User: The target is a cupin type-2 domain-containing protein from Anaeramoeba flamelloides.

Target sequence: MSITKTLFIKSNHNGGEHSCFSQNTSSIGTSNVLLIEHSVGQVVDNHAHDEWHMIFIRSGKIQFTVLETEYNAEPGDTLVIPPNTKHSFKVLGEKPCHTLCLTINK

Starting binder: QVFRFHFPAPKNDSDDDEDKRLVKRILIIMAILSKAGIINPESAGEVAKKLMQVFDLDEDKVIAMFEKAYEEVLR

Here is the predicted structure of the unmutated complex.
């Protein structure tokens, strides 16, 4: 599927800097791999879904609240959130947060 | 019930090595969770295939890396 390739911009390639971004809608019943840029000050309200979430922090800082527990995540950190587990987050600091988010069926 | 993984920062790496480490970390975590029966191994395999599109990787190489990680988690 060449369409997916045209939506992703590889970072760290020689010959110029590339922005990593992905705009992708999760498919029902399948795993998804999303490169996400979260804007400065972004807040996402408490929510849950019927899939595992694996969130890898690539740059910036972000605070997740999972079932009332706060996790301050930095580059190199990974959170694995079980299905049907309420969570919210907010971007910390003055820089965007770049994440890789995997959605995995249970 | 939230799993948190922390991998120490490497001493001295390029940006390309950072992407390779991220992919390896992803595959190791998925293998651990799959062997423990926490996530579905077939679903983990599908995500491994999609990693090729995000990081412009050879699909066969990514699948082989996941299968190797899956076997090594057995210890």

Reply: All structures here, and all verdicts on whether a mutation helps or harms binding, are computed rather than measured.

User: What does Asp56Glu do to the binder?

Reply: Predicted affinity stays about the same, so the starting binder remains the working design. In this loop, Asp56 only grazes target Lys10, and the longer glutamate finds no lasting partner, although the pose shifts.

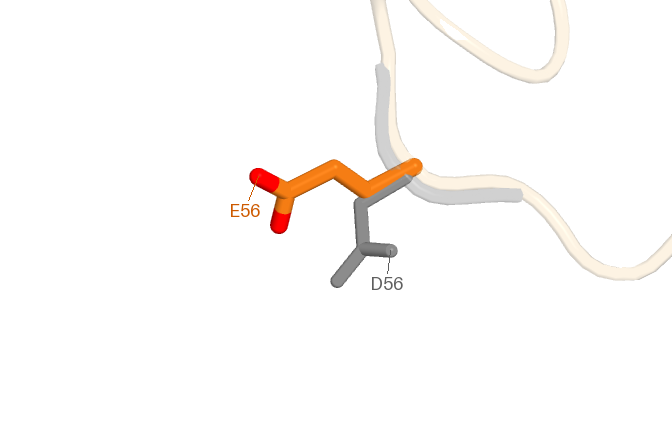
Asp56Glu, with the old side chain gray and the new one orange; target residues, blue in close-ups, are too distant to appear. These views use one predicted model apiece and draw its polar contacts as dashes; a bond that most other predictions lack is treated as absent in the text.

User: What about Ile26Val?

Reply: Predicted affinity increases, and this becomes the working design. In the binder's first helix, Ile26 lies against target Phe56 and Leu100. Valine, one carbon smaller, keeps only Phe56, and binder Met30 loses target Ile104. The helix may settle more comfortably with less bulk, but the contacts alone do not explain the gain.

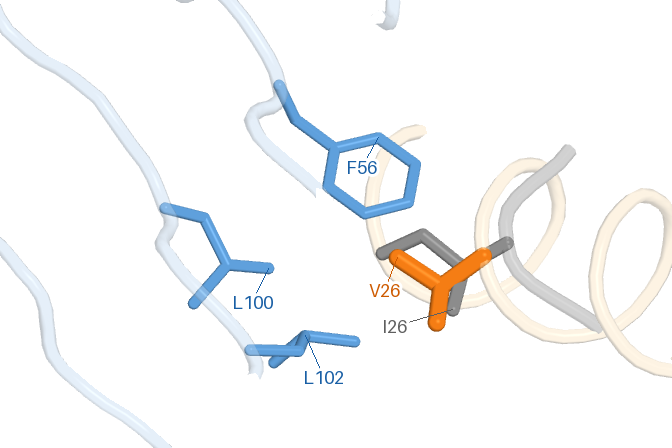
Ile26Val beside target Phe56, Leu100 and Leu102.

User: How does Phe3Tyr fare?

Reply: It leaves predicted affinity essentially unchanged and is not kept. Either ring on the binder's strand rests against target Val80, and the backbone hydrogen bond to that residue persists. The added hydroxyl gains no partner, while binder Arg4 and His6 stop leaning on target Leu79 and Gly76, respectively.

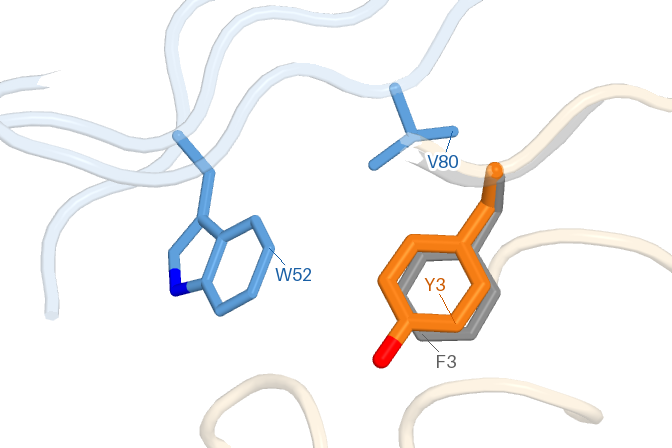
Phe3Tyr near target Trp52 and Val80.

User: Suppose we combine Gln1Glu, Arg4His, Met30Arg and Val47Tyr.

Reply: Predicted affinity decreases sharply, and the variant is dropped. It cannot be placed reliably, so only the old contacts offer clues. Binder Arg4 forms a salt bridge with target Asp77 and a hydrogen bond to the target's Asn72 backbone. Binder Met30 touches target Met54, and binder Val47 meets target Leu102 and Ile104. Shortening the arginine, or putting charge or bulk into those hydrophobic contacts, could each be costly.

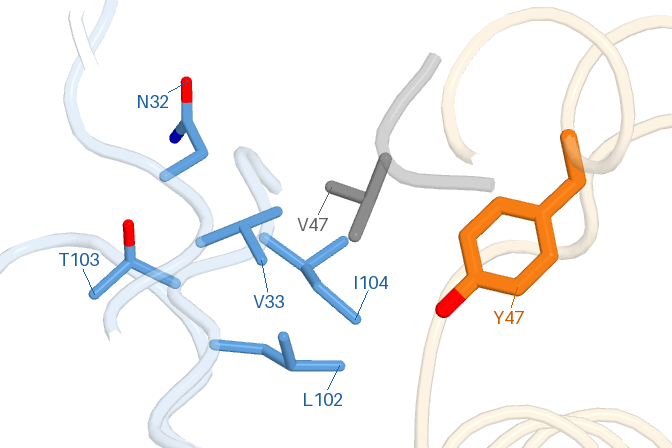
Val47Tyr, overlaid on the earlier pose, near target Val33, Leu102 and Ile104.

User: And Arg4Lys, Phe7Tyr, Asp19Ser and Val47Leu?

Reply: There is a large decrease in predicted affinity, with no trustworthy pose, so the working design stands. Lysine keeps the charge of binder Arg4 but lacks its branched hydrogen-bonding tip. Serine cannot reproduce Asp19's salt bridge to target Arg58, and leucine enlarges position 47. Binder Phe7 binds target Gly76 through its backbone, which tyrosine could in principle also do. No single mutation can be blamed.

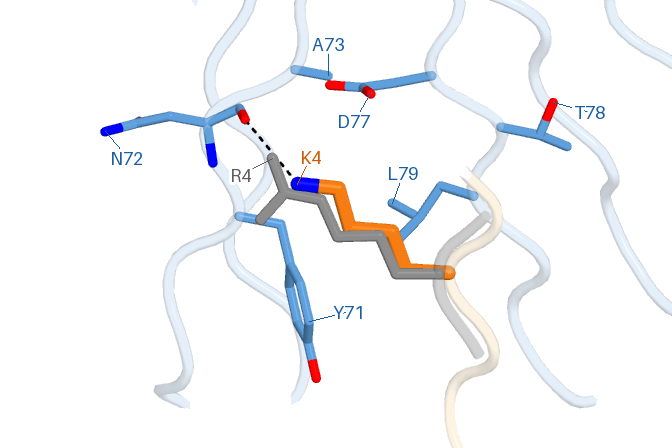
Arg4Lys beside target Asn72, Asp77 and Leu79.

User: What happens with Phe3Tyr and Asp19Lys together?

Reply: The pair increases predicted affinity, and both enter the working design. Binder Tyr3 keeps its hold on target Val80 and adds target Trp52. Lys19, in the first helix, gives up the salt bridge to target Arg58, but neighboring binder Glu18 takes it over. Binder Val2 also gains target Leu79, and binder Val26 gains target Leu102. Since Phe3Tyr alone is neutral, Lys19 seems to matter, by itself or with the tyrosine, despite having no stable target partner.

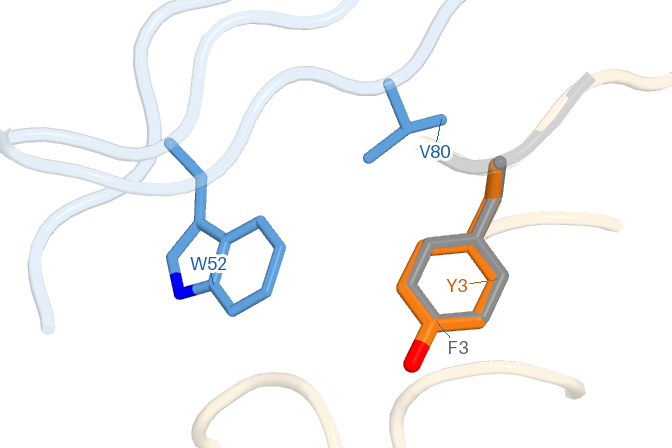
Phe3Tyr with target Trp52 and Val80.

User: How about Ala36Lys, Ile38Lys and Lys50Leu?

Reply: Predicted affinity holds roughly level, and none is carried forward. Binder position 36 stays clear of the target, while Lys38 lies against target Trp52 as isoleucine does, presumably through its hydrocarbon stem. In the second helix, Leu50 trades lysine's hydrogen bond to target Asn32 for broader contact, including target Gln23, Asn32 and Val33. Touching more residues brings no net benefit here.

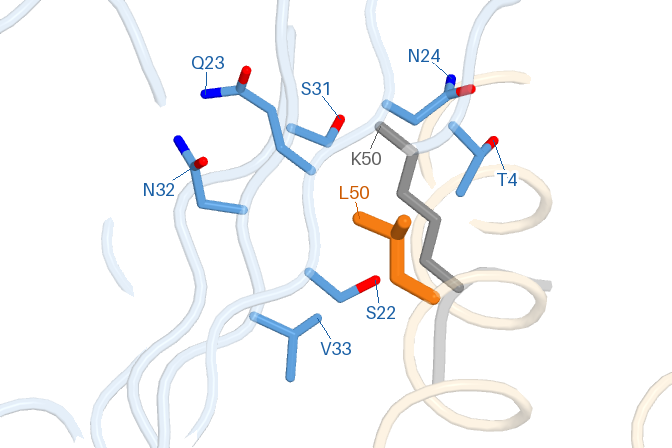
Lys50Leu near target Gln23, Asn24, Asn32 and Val33.

User: What does Arg4Pro do?

Reply: Predicted affinity decreases steeply, no dependable pose emerges, and the mutation is discarded. Proline cannot make arginine's links to target Asp77 and Asn72. It also lacks a backbone NH and suits strands poorly, so it may disturb the binder's pairing with the target strand.

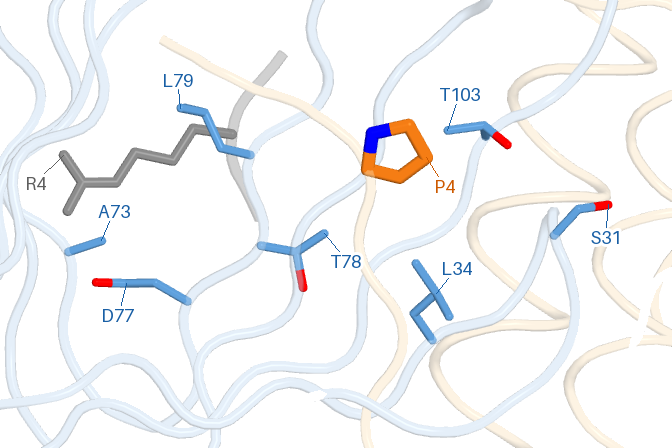
Arg4Pro, overlaid on the earlier pose, near target Asp77, Thr78 and Leu79.

User: What of His6Lys, Arg25Asn, Ile29Val and Val54Glu?

Reply: Together they increase predicted affinity, giving a new working design. On the binder's strand, Lys6 turns histidine's hydrogen bond with target Asp77 into a salt bridge. In the first helix, Asn25 rests on target Phe56, which arginine only brushes, and Val29 keeps target Met54 and Phe56 but loses Thr78. In the second, Glu54 keeps target Val33 while releasing Gly29 and Leu35. The added charge pairing is a plausible contributor, but this variant cannot separate the mutations.

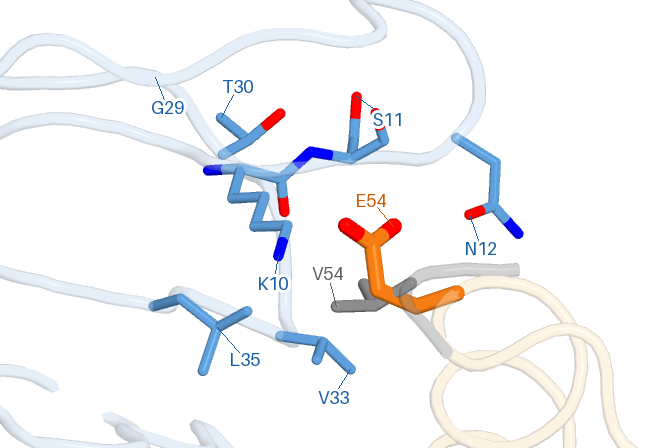
Val54Glu near target Lys10, Gly29, Val33 and Leu35.

User: And Val2Asp, Glu18Tyr, Gln53Thr and Glu54Gln?

Reply: This set decreases predicted affinity greatly and is rejected; its placement is too uncertain to read. Binder Val2 sits against target Val66, Tyr71 and Leu79, a hydrophobic patch likely to disfavor aspartate. Tyrosine at 18 cannot form the salt bridge to target Arg58. Binder Gln53 has no regular partner and Glu54 touches target Val33, so those mutations look milder, though none is isolated.

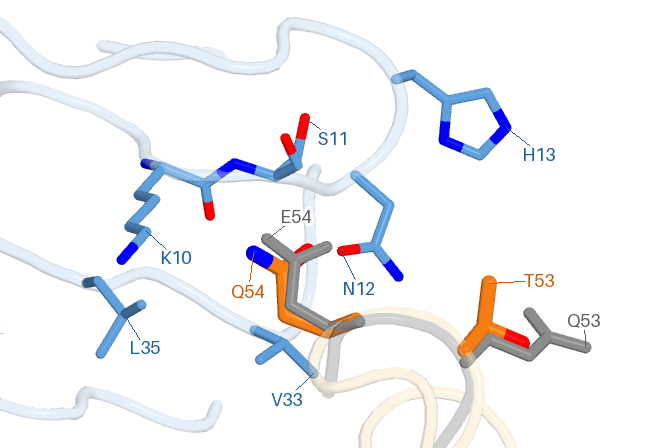
Glu54Gln and Gln53Thr, overlaid on the earlier pose, near target Lys10, Val33 and Leu35.

User: Does Glu42Lys change anything?

Reply: Predicted affinity is about the same, so Glu42 stays. Neither side chain engages the target from this binder loop, which probably explains why reversing the charge is tolerated. Binder Pro10 loses target Pro75 without evident cost.

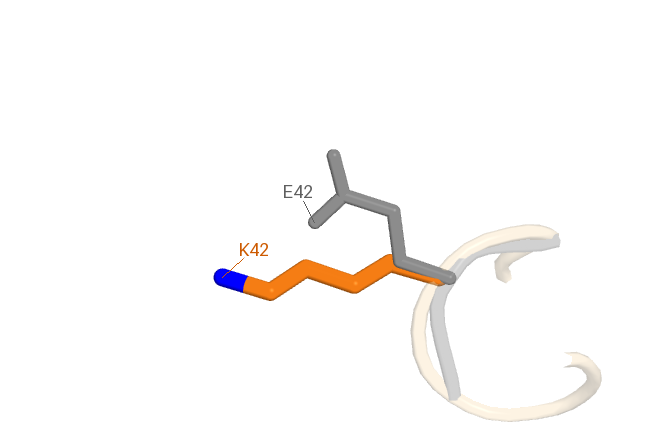
Glu42Lys, with no target residue near enough to draw.

User: What comes of Ser43Pro, Lys50Leu and Gln53Glu?

Reply: Predicted affinity increases, and the working design takes all three. At the start of the binder's second helix, where proline is often comfortable, Pro43 meets target Ile104 in place of serine's hydrogen bond to the target's Asn105 backbone. Leu50 leaves target Asn32 for Lys5, Thr6 and Val33, while position 53 remains free. Binder Leu22 also regains target Phe56 and Leu100. Better hydrophobic seating may be responsible, but Lys50Leu also appears in a neutral variant, so it cannot take the credit alone.

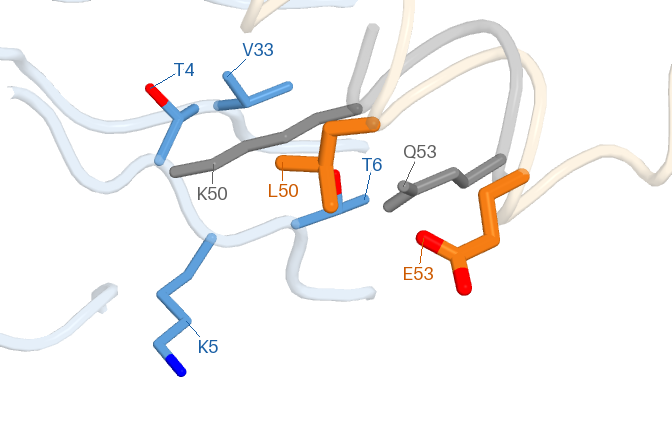
Lys50Leu and Gln53Glu near target Thr4, Lys5, Thr6 and Val33.

User: How do Glu18Gln and Leu22Glu fare?

Reply: They make little difference to predicted affinity and are not adopted. Binder Gln18 loses the salt bridge to target Arg58, but Glu22 supplies one, giving up leucine's contacts with target Phe56 and Leu100. Binder Val26 picks up Leu100. These exchanges seem to balance, suggesting that Arg58's acidic partner can come from different places on the helix.

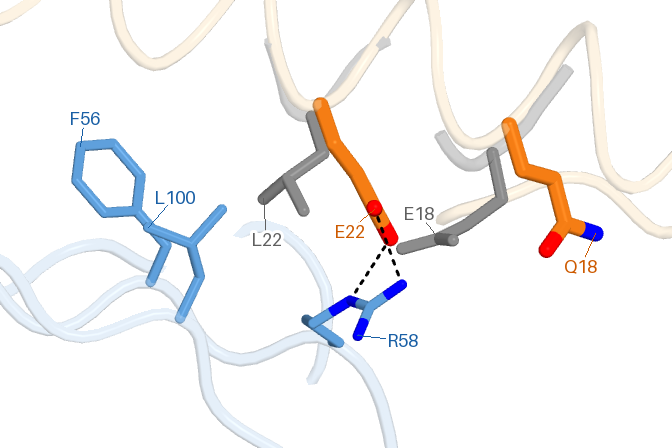
Leu22Glu and Glu18Gln beside target Phe56, Arg58 and Leu100.

User: What about Arg4Asn with Phe7Gly?

Reply: Predicted affinity decreases, so neither is kept. Binder Asn4 touches target Tyr71 and Leu79 but loses arginine's bonds to Asp77 and Asn72. Gly7 retains the backbone bond to target Gly76 and adds one to Asp77, and binder Lys6 now reaches the target's Asn72 backbone. The decrease fits the other Arg4 replacements, although glycine's flexibility could also loosen the strand.

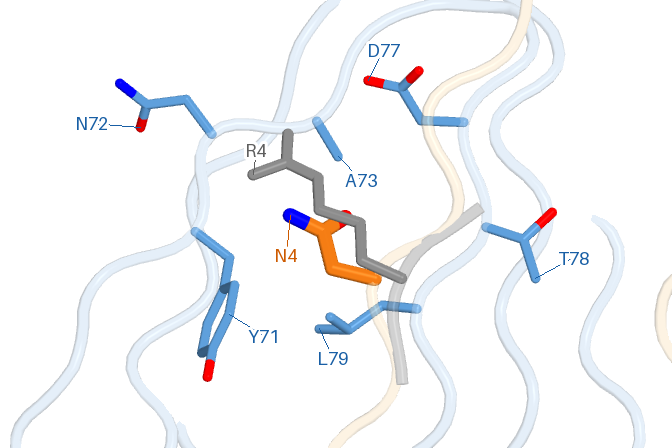
Arg4Asn beside target Tyr71, Asn72, Asp77 and Leu79.

User: And Gln1Ile, Glu46Asp and Leu50Met?

Reply: Here predicted affinity decreases markedly, and the working design is retained. Binder position 1 still only skims target Val80 and Pro82. In the second helix, Asp46 touches target Met1 instead of Ser2, and Met50 keeps target Val33 but exchanges Lys5 and Thr6 for Gln23. The fit against the target's N-terminal segment may suffer, though these modest shifts do not explain so large a loss.

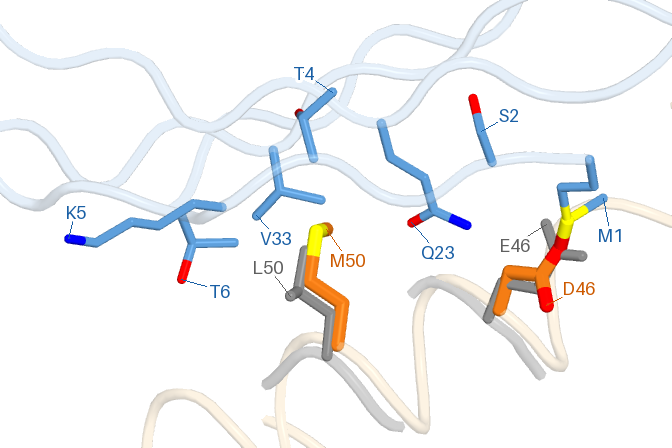
Leu50Met and Glu46Asp near target Met1, Ser2, Lys5, Thr6, Gln23 and Val33.

User: What does Glu54Ile do?

Reply: It decreases predicted affinity, so Glu54 remains. The glutamate only brushes target Thr6 and Leu35, whereas isoleucine lies against Gln23, Val33 and Leu35. Elsewhere, binder Phe55 gains target Leu100, but binder Ala9, Val29 and Val47 lose target Pro75, Thr78 and Val33, respectively. A branched hydrophobic residue here may nudge the binder out of its better fit, consistent with valine's removal in an earlier improved variant.

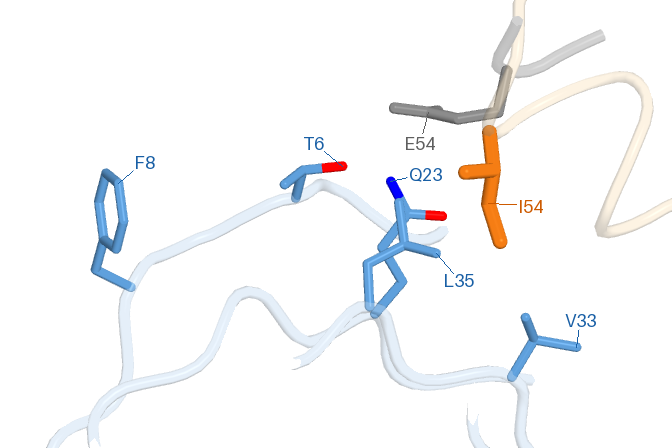
Glu54Ile near target Thr6, Gln23, Val33 and Leu35.

User: Which design is best overall, and what does this target want?

Reply: The best is the working design completed by Ser43Pro, Lys50Leu and Gln53Glu. It also carries Phe3Tyr, His6Lys, Asp19Lys, Arg25Asn, Ile26Val, Ile29Val and Val54Glu. Its predicted affinity is far above the starting binder's, and its interface is modelled with confidence.

Final binder: QVYRFKFPAPKNDSDDDEKKRLVKNVLIVMAILSKAGIINPEPAGEVAKLLMEEFDLDEDKVIAMFEKAYEEVLR

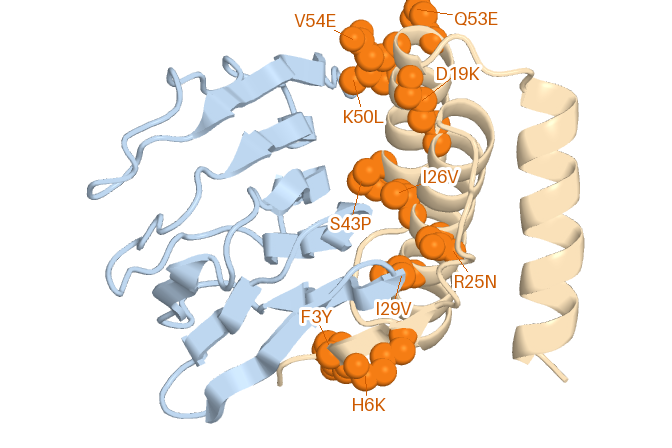
The final complex, with the target pale blue, the binder pale orange and side chains that differ from the start as orange spheres.

The predictions favor a binder strand whose positions 3, 5 and 7 pair through the backbone with target Val80, Thr78 and Gly76. Along it, they favor hydrophobic Val2 against target Val66, Tyr71 and Leu79, aromatic rings at 3 and 5, and Arg4 and Lys6 facing target Asp77. Every variant replacing Arg4 has lower predicted affinity, though only proline is tested alone.

On the first helix, they favor an acidic partner for target Arg58, at 18 or 22, and modest hydrophobic side chains such as Val26 and Val29 against target Phe56. Binder Ile38 and Ile39 cover target Trp52. On the second helix, Pro43, Val47, Leu50 and Leu51 supply nonpolar contact across target Ile104, Leu102, Val33 and Leu100, while position 54 does better as glutamate than isoleucine.

The predictions argue against proline within the strand and, less certainly, against charge at 2 or 30 and extra bulk at 47. The substitutions at loop positions 42 and 56 offer little, and added contacts alone are no guarantee of higher predicted affinity.